User: The target is ferrous iron transport protein A from Bacillota.

Target sequence: MPGTKPIDEPNGARRLTELIVGQAGTVASLAQDRPGTRKKLAALGLLPGTRVRLLQRFPSYLIQAGRTQIVLDAELAREIWVRSD

Starting nanobody: QVQLVESVGGLVQPGDSLRLSCAASGPNFDSYSMAWFRQVPGKEREFVSHISTSGFTDYADSVEGRFTISRDSAKRTVYLQMNTLAPEDTAAYYCAAFLVGSRQMDRPDSYDSWGQGTLVTVSS

Here is the predicted structure of the unmutated complex.
């Protein structure tokens, strides 16, 4: 199959890693099968309902989350599902 | 591991400008997120500004519009341009950096490497 990556979340949510720079949205879900990862994301202030904007993809992901900026490695970033605007 | 050395600060008058620099030694300068923090004796280190690896910036509300952070890859240096200084800006200023991990950029515990600090005094 070609390298097309399907969306794993219903209702059009996409992984944070699949947004384009400048795109904003709302966190829909986190780390469905990875409770340790979900705990790390919560400790960074990322919860369902959090408003986020992707600022940078390389070399790591930088997001605006409320009044703070958070850097994420790709492993954590791909576990954040975002319903884009 | 990066080593960070801030420029000499100074004693200035209200309304003056001052530019701090932070020279980084070691490999991988372009891969570091860099920040400035400041500390008044008896208080916790306070976030001043951050600059990402790709040059995105952020500022504490108290300095936004007056301070500008920048980086120069060729000189392996981060700068803090401080304009319209007020007595409330008197503090020890610290350069900070981290290379890897997932971090909140405005938290001191997010940073792995720190400069020695440099004193900026704005007369009252």
């Amino acid at each position: 199959m070609p390298g097309t990556k399907p969306i794993d979340e219903p209702n059009g949510a996409r992984r944070l890693t699949e947004l384009i720079v400048g795109q904003a949205g709302t966190v829909a879900s986190l780390a469905q099968d990875r409770p340790g990862t979900r705990k790390k994301l919560a400790a960074l202030g990322l919860l369902p309902g959090t408003r986020v904007r992707l600022l940078q993809r390389f070399p790591s992901y930088l997001i605006q989350a409320g009044r703070t900026q958070i850097v994420l490695d790709a492993e954590l970033a791909r576990e954040i599902w975002v319903r884009s605007d | 591991q990066v080593q960070l050395v801030e420029s000499v600060g100074g004693l200035v008058q209200p309304g003056d400008s001052l530019r701090l620099s932070c020279a980084a030694s070691g490999p991988n300068f372009d891969s570091y997120s860099m920040a400035w923090f400041r500390q008044v004796p008896g208080k916790e280190r306070e976030f001043v500004s951050h600059i990402s690896t790709s040059g995105f910036t952020d500022y504490a509300d108290s300095v936004e519009g007056r301070f500008t952070i920048s980086r120069d890859s060729a000189k392996r240096t981060v700068y803090l341009q401080m304009n319209t200084l007020a007595p409330e800006d008197t503090a020890a200023y610290y350069c900070a950096a981290f290379l890897v991990g997932s971090r909140q950029m405005d938290r001191p515990d997010s940073y792995d490497s720190w400069g020695q600090g440099t004193l900026v005094t704005v007369s009252s």

Expert: All structures and changes in binding here are predictions, not measurements.

User: Numbering sequentially along each chain, what does R103L in the binder's CDR3 do?

Expert: R103L is predicted to be harmful. Binder R103 makes a backbone-to-backbone hydrogen bond with target V71, and with leucine the model cannot place the binder reliably. Leucine has the same backbone groups, so that bond alone does not explain the loss.

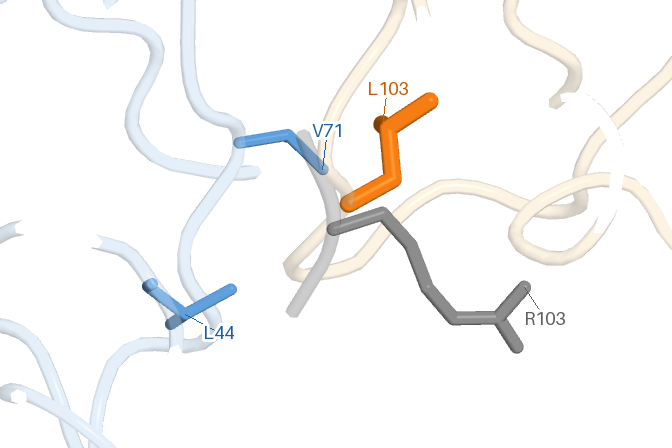
R103L near target L44 and V71, overlaid on the earlier pose, with the old side chain gray, the new one orange and target residues blue. Dashes in these pictures mark polar contacts in a single prediction; the text counts only contacts that most of the models share.

User: What about F98W, also in CDR3?

Expert: F98W comes out far behind the starting design in the prediction. Binder F98 rests against target V71, a nonpolar pairing, while the tryptophan design has no dependable binding arrangement. The larger ring may not fit a space that suits phenylalanine.

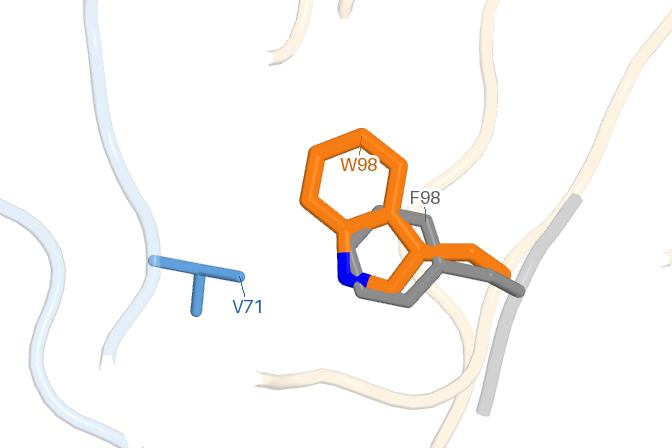
F98W beside target V71, laid onto the earlier pose.

User: And T53D in CDR2?

Expert: T53D is less likely to bind, by the model. Binder T53 hydrogen-bonds to target Q56 and touches target P59; with aspartate, the docking is uncertain. Threonine offers both a hydroxyl and a methyl group, and a charged carboxylate probably cannot fill both roles.

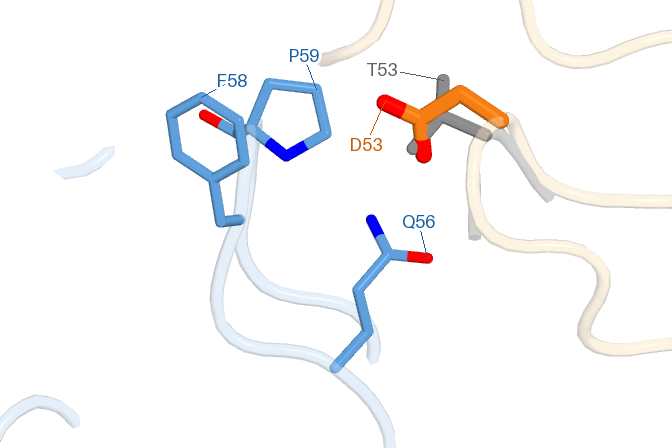
T53D on the earlier pose, with target Q56, F58 and P59.

User: How does S102E in CDR3 fare?

Expert: S102E is far inferior by the score. Binder S102 lies against target L72 and hydrogen-bonds to both the backbone and side chain of target D73. The glutamate design yields no trustworthy placement. The site probably needs a small hydrogen-bond donor, whereas glutamate is longer and brings negative charge toward an aspartate.

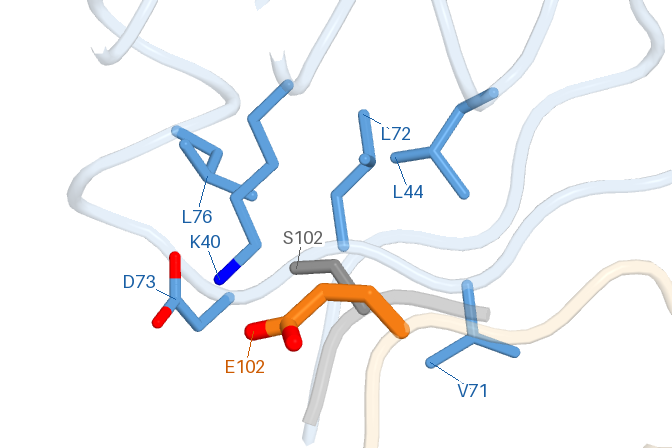
S102E among target K40, L44, V71, L72, D73 and L76.

User: What happens with S52Y in CDR2?

Expert: The modelled interface deteriorates with S52Y. Binder S52 hydrogen-bonds to target Q56, and the new design finds no clear position on the target. Tyrosine keeps a hydroxyl but holds it at the end of a bulky ring, perhaps too far out to replace serine's.

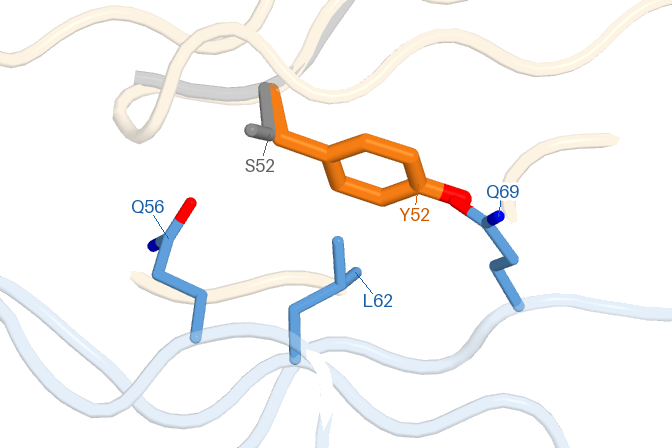
S52Y overlaid on the earlier pose near target Q56, L62 and Q69.

User: Suppose F56T in CDR2 comes together with D106A in CDR3?

Expert: The pair is predicted to be very harmful. Binder F56 covers target L55, Q56 and L62, and binder D106 hydrogen-bonds to target T68. Threonine offers less nonpolar surface, and alanine's side chain cannot hydrogen-bond. The resulting complex is too uncertain to read, and this design cannot separate the two swaps.

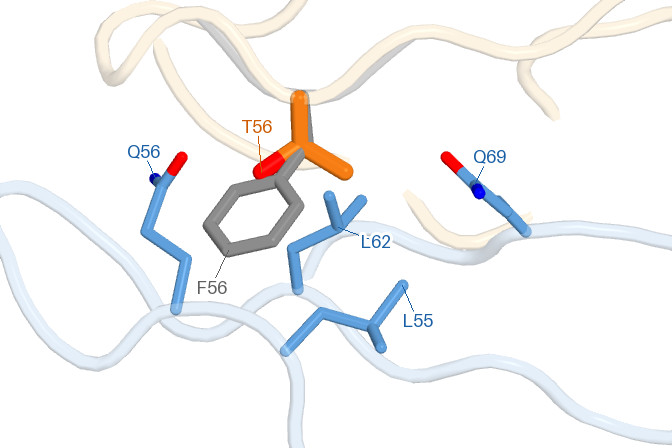
F56T on the earlier pose, with target L55, Q56, L62 and Q69.

User: What about F56L with F98L?

Expert: This design falls far behind in the prediction. The binder's rings meet target L55, Q56 and L62 from CDR2 and target V71 from CDR3, but with two leucines no reliable arrangement emerges. Hydrophobic character alone seems insufficient, and ring size or flatness may matter at one or both positions.

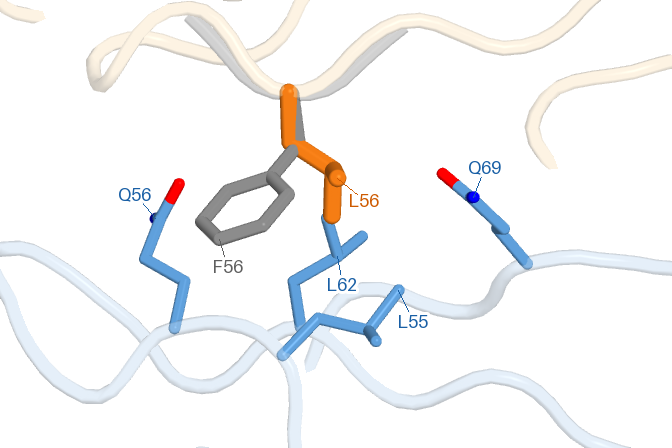
F56L laid onto the earlier pose beside target L55, Q56, L62 and Q69.

User: What does G101R in CDR3 do?

Expert: G101R is inferior by the score, so the starting design remains the running best. Binder G101 only grazes target V71, and the arginine design cannot be placed with confidence. So faint a contact explains little, though the loop may need glycine's flexibility or small size.

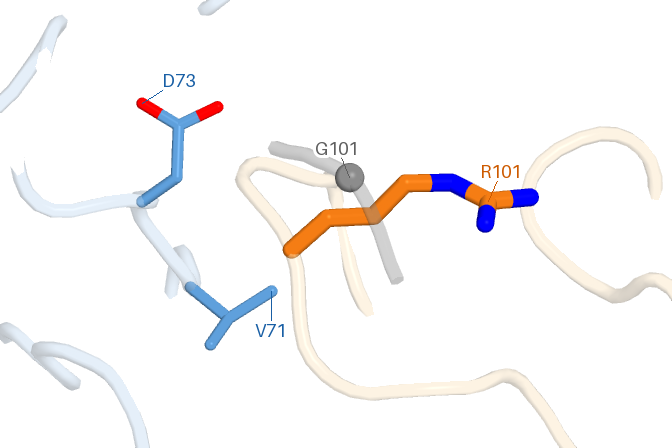
G101R near target V71 and D73, shown on the earlier pose.

User: And S54G in CDR2?

Expert: S54G comes out ahead in the prediction and becomes the running best. Binder S54 touches target Q56, hydrogen-bonds to it through both backbone and side chain, and bonds to the backbone of target F58. Glycine keeps only the backbone bond to Q56, while binder F56 trades contact with target Q56 for target Q69. These contacts do not explain the gain; glycine may let the loop turn with less strain.

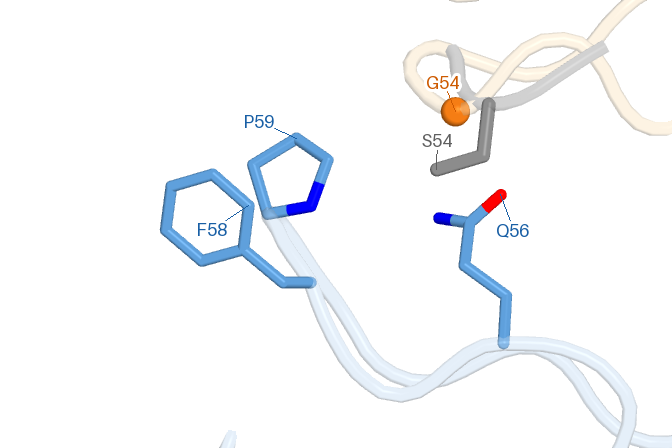
S54G with target Q56, F58 and P59.

User: With S54G carried forward, how does L99R in CDR3 fare?

Expert: L99R is predicted to be helpful and joins S54G in the running best. Neither leucine nor arginine holds a steady contact with the target here, although binder F56 shifts back from target Q69 to target Q56. The cause is unclear, but an indirect effect on loop shape or surface charge is possible.

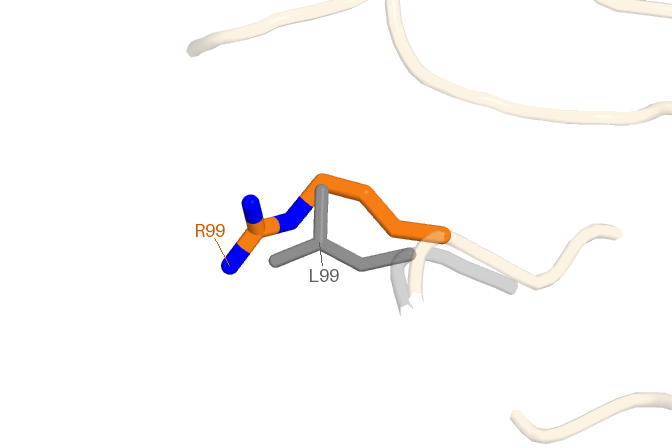
L99R, with no target residue near enough to draw.

User: What does S52D do on that background?

Expert: With S52D the modelled interface deteriorates sharply. Serine's hydrogen bond to target Q56 gives way to aspartate lying against target L55, and the binder docks differently. Together with S52Y, this suggests that the position needs a small, neutral hydrogen-bonding group.

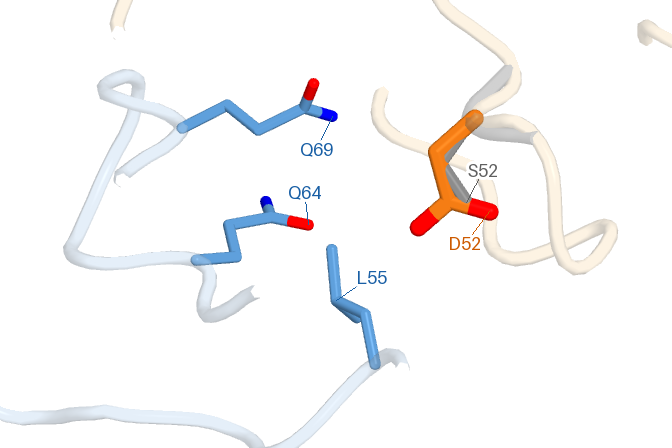
S52D near target L55, Q64 and Q69, with the old binder laid onto the new pose.

User: How about T57Q in CDR2 with S102I in CDR3?

Expert: That design is much less likely to bind, by the model. Binder T57 only brushes target Q69, whereas binder S102 contacts target L72 and hydrogen-bonds to target D73. After the swaps, the binder's position is unresolved. Losing serine's small hydroxyl side chain is a plausible cause, consistent with S102E, but T57Q may contribute.

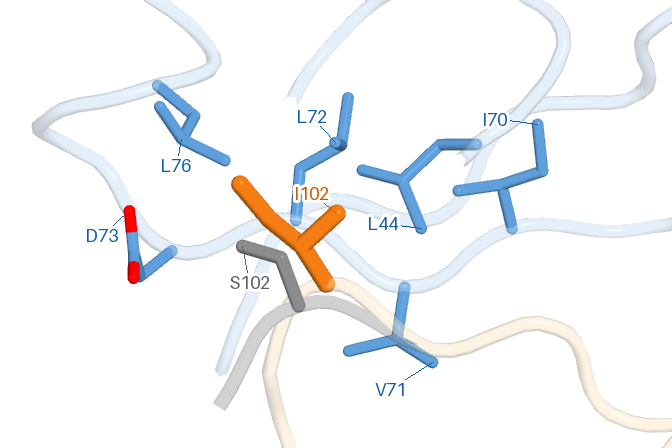
S102I on the earlier pose among target L44, I70, V71, L72, D73 and L76.

User: What happens with F56G alone?

Expert: F56G is predicted to be strongly harmful. Glycine removes the ring that lies across target L55, Q56 and L62, and no convincing complex remains. This swap isolates the position and supports the inference that the target's leucine patch needs a broad nonpolar partner, in keeping with the paired designs containing F56T and F56L.

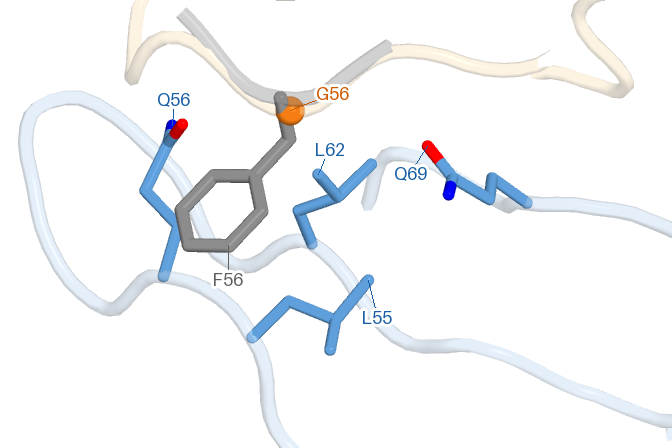
F56G overlaid on the earlier pose, with target L55, Q56, L62 and Q69.

User: And D106Y in CDR3?

Expert: By the score, D106Y is far inferior to the running best. Aspartate hydrogen-bonds to target T68, while tyrosine merely leans on it, and binder H50 loses contact with target Q69. Threonine's hydroxyl appears better served by a compact hydrogen-bond acceptor than by a large ring.

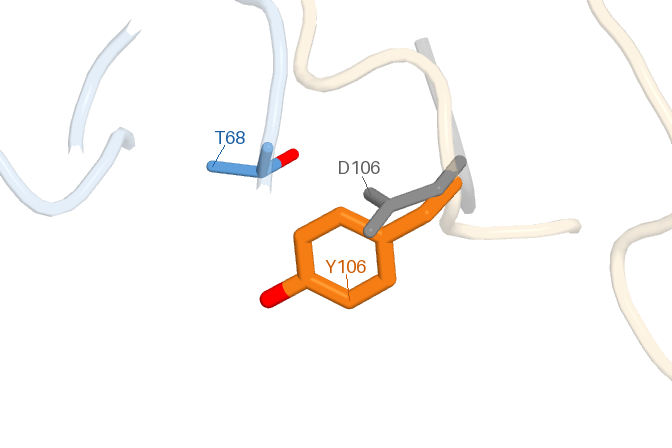
D106Y beside target T68.

User: What about S52R in CDR2 with R103S in CDR3?

Expert: The prediction puts this pair far behind. Before the swaps, binder S52 hydrogen-bonds to target Q56 and binder R103 pairs its backbone with that of target V71; afterward, the docking is unreliable. Both positions also fare poorly when changed singly to other residues, so either swap could be responsible.

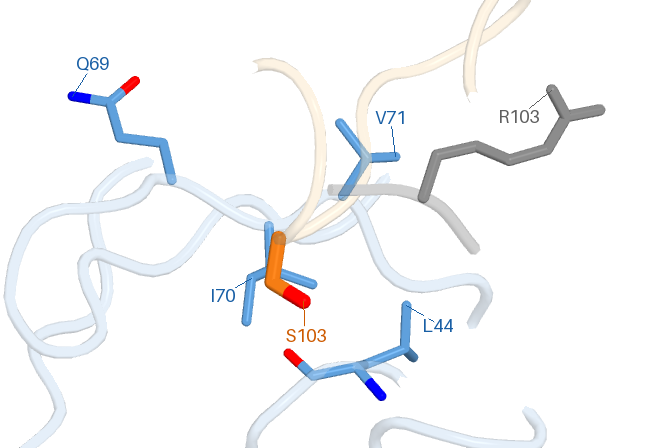
R103S on the earlier pose near target L44, Q69, I70 and V71.

User: How do Q104R and M105V in CDR3 fare together?

Expert: The modelled interface improves greatly, making this design the running best. Binder R104 still lies against target L44 but lacks glutamine's hydrogen bond to that residue's backbone. Binder V105 keeps the backbone pairing and packing with target Q69 but gives up methionine's contact with target V71. Binder H50 also loses its contact with Q69.

Those losses do not account for the gain. Valine favors extended backbones and may steady the pairing with the target's strand, while arginine's long carbon stem can still rest on leucine. Neither swap can be credited alone.

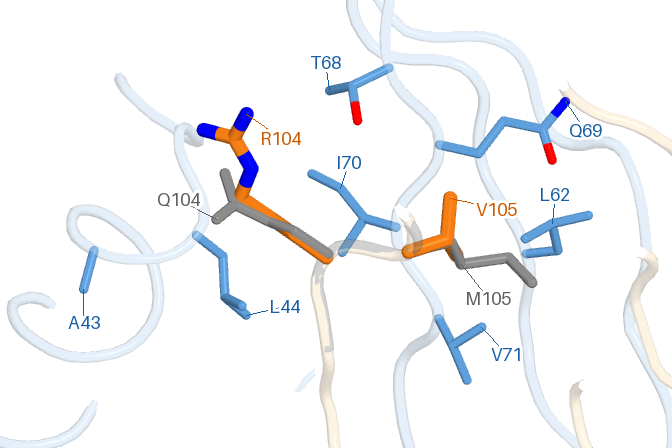
Q104R and M105V with target A43, L44, L62, T68, Q69, I70 and V71.

User: Which design is best overall?

Expert: The design carrying S54G, L99R, Q104R and M105V comes out far ahead of the start in the prediction, and its interface is modelled with confidence.

Final sequence: QVQLVESVGGLVQPGDSLRLSCAASGPNFDSYSMAWFRQVPGKEREFVSHISTGGFTDYADSVEGRFTISRDSAKRTVYLQMNTLAPEDTAAYYCAAFRVGSRRVDRPDSYDSWGQGTLVTVSS

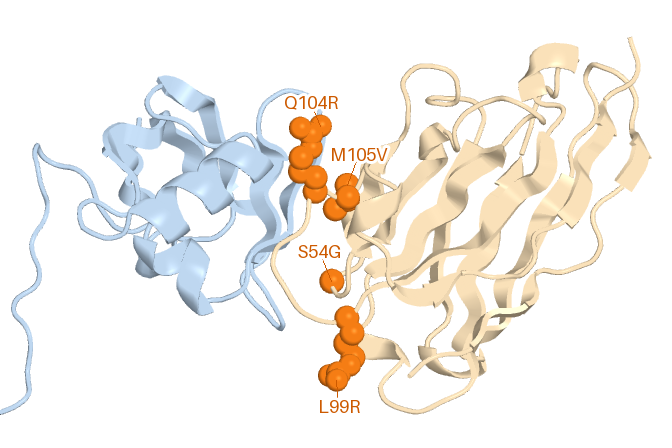
The whole final complex, with the target pale blue, the binder pale orange and side chains that differ from the start as orange spheres.

User: What does this target want from a binder?

Expert: The predictions favor a binder that grips the target's strands with CDR2 and CDR3. In CDR2, they favor small hydroxyl side chains at binder S52 and T53 to hydrogen-bond with target Q56, glycine at 54, and the ring of F56 over target L55, Q56 and L62. Binder T57 and D58 add contacts with target Q69.

In CDR3, the backbones of binder R103 and V105 pair with target V71 and Q69. Around them, the model prefers binder F98 against target V71, a small hydroxyl at binder S102 for target D73, and a compact acceptor at binder D106 for target T68. It also favors keeping binder G101 and R103, placing arginine at 99, and combining R104 with V105.

The predictions argue against bulk or charge at binder 52 and 102, aspartate at 53, removing the ring at 56, enlarging the one at 98, and adding one at 106. They do not simply reward more contacts, since favored designs give some up while keeping the backbone pairing and aromatic packing.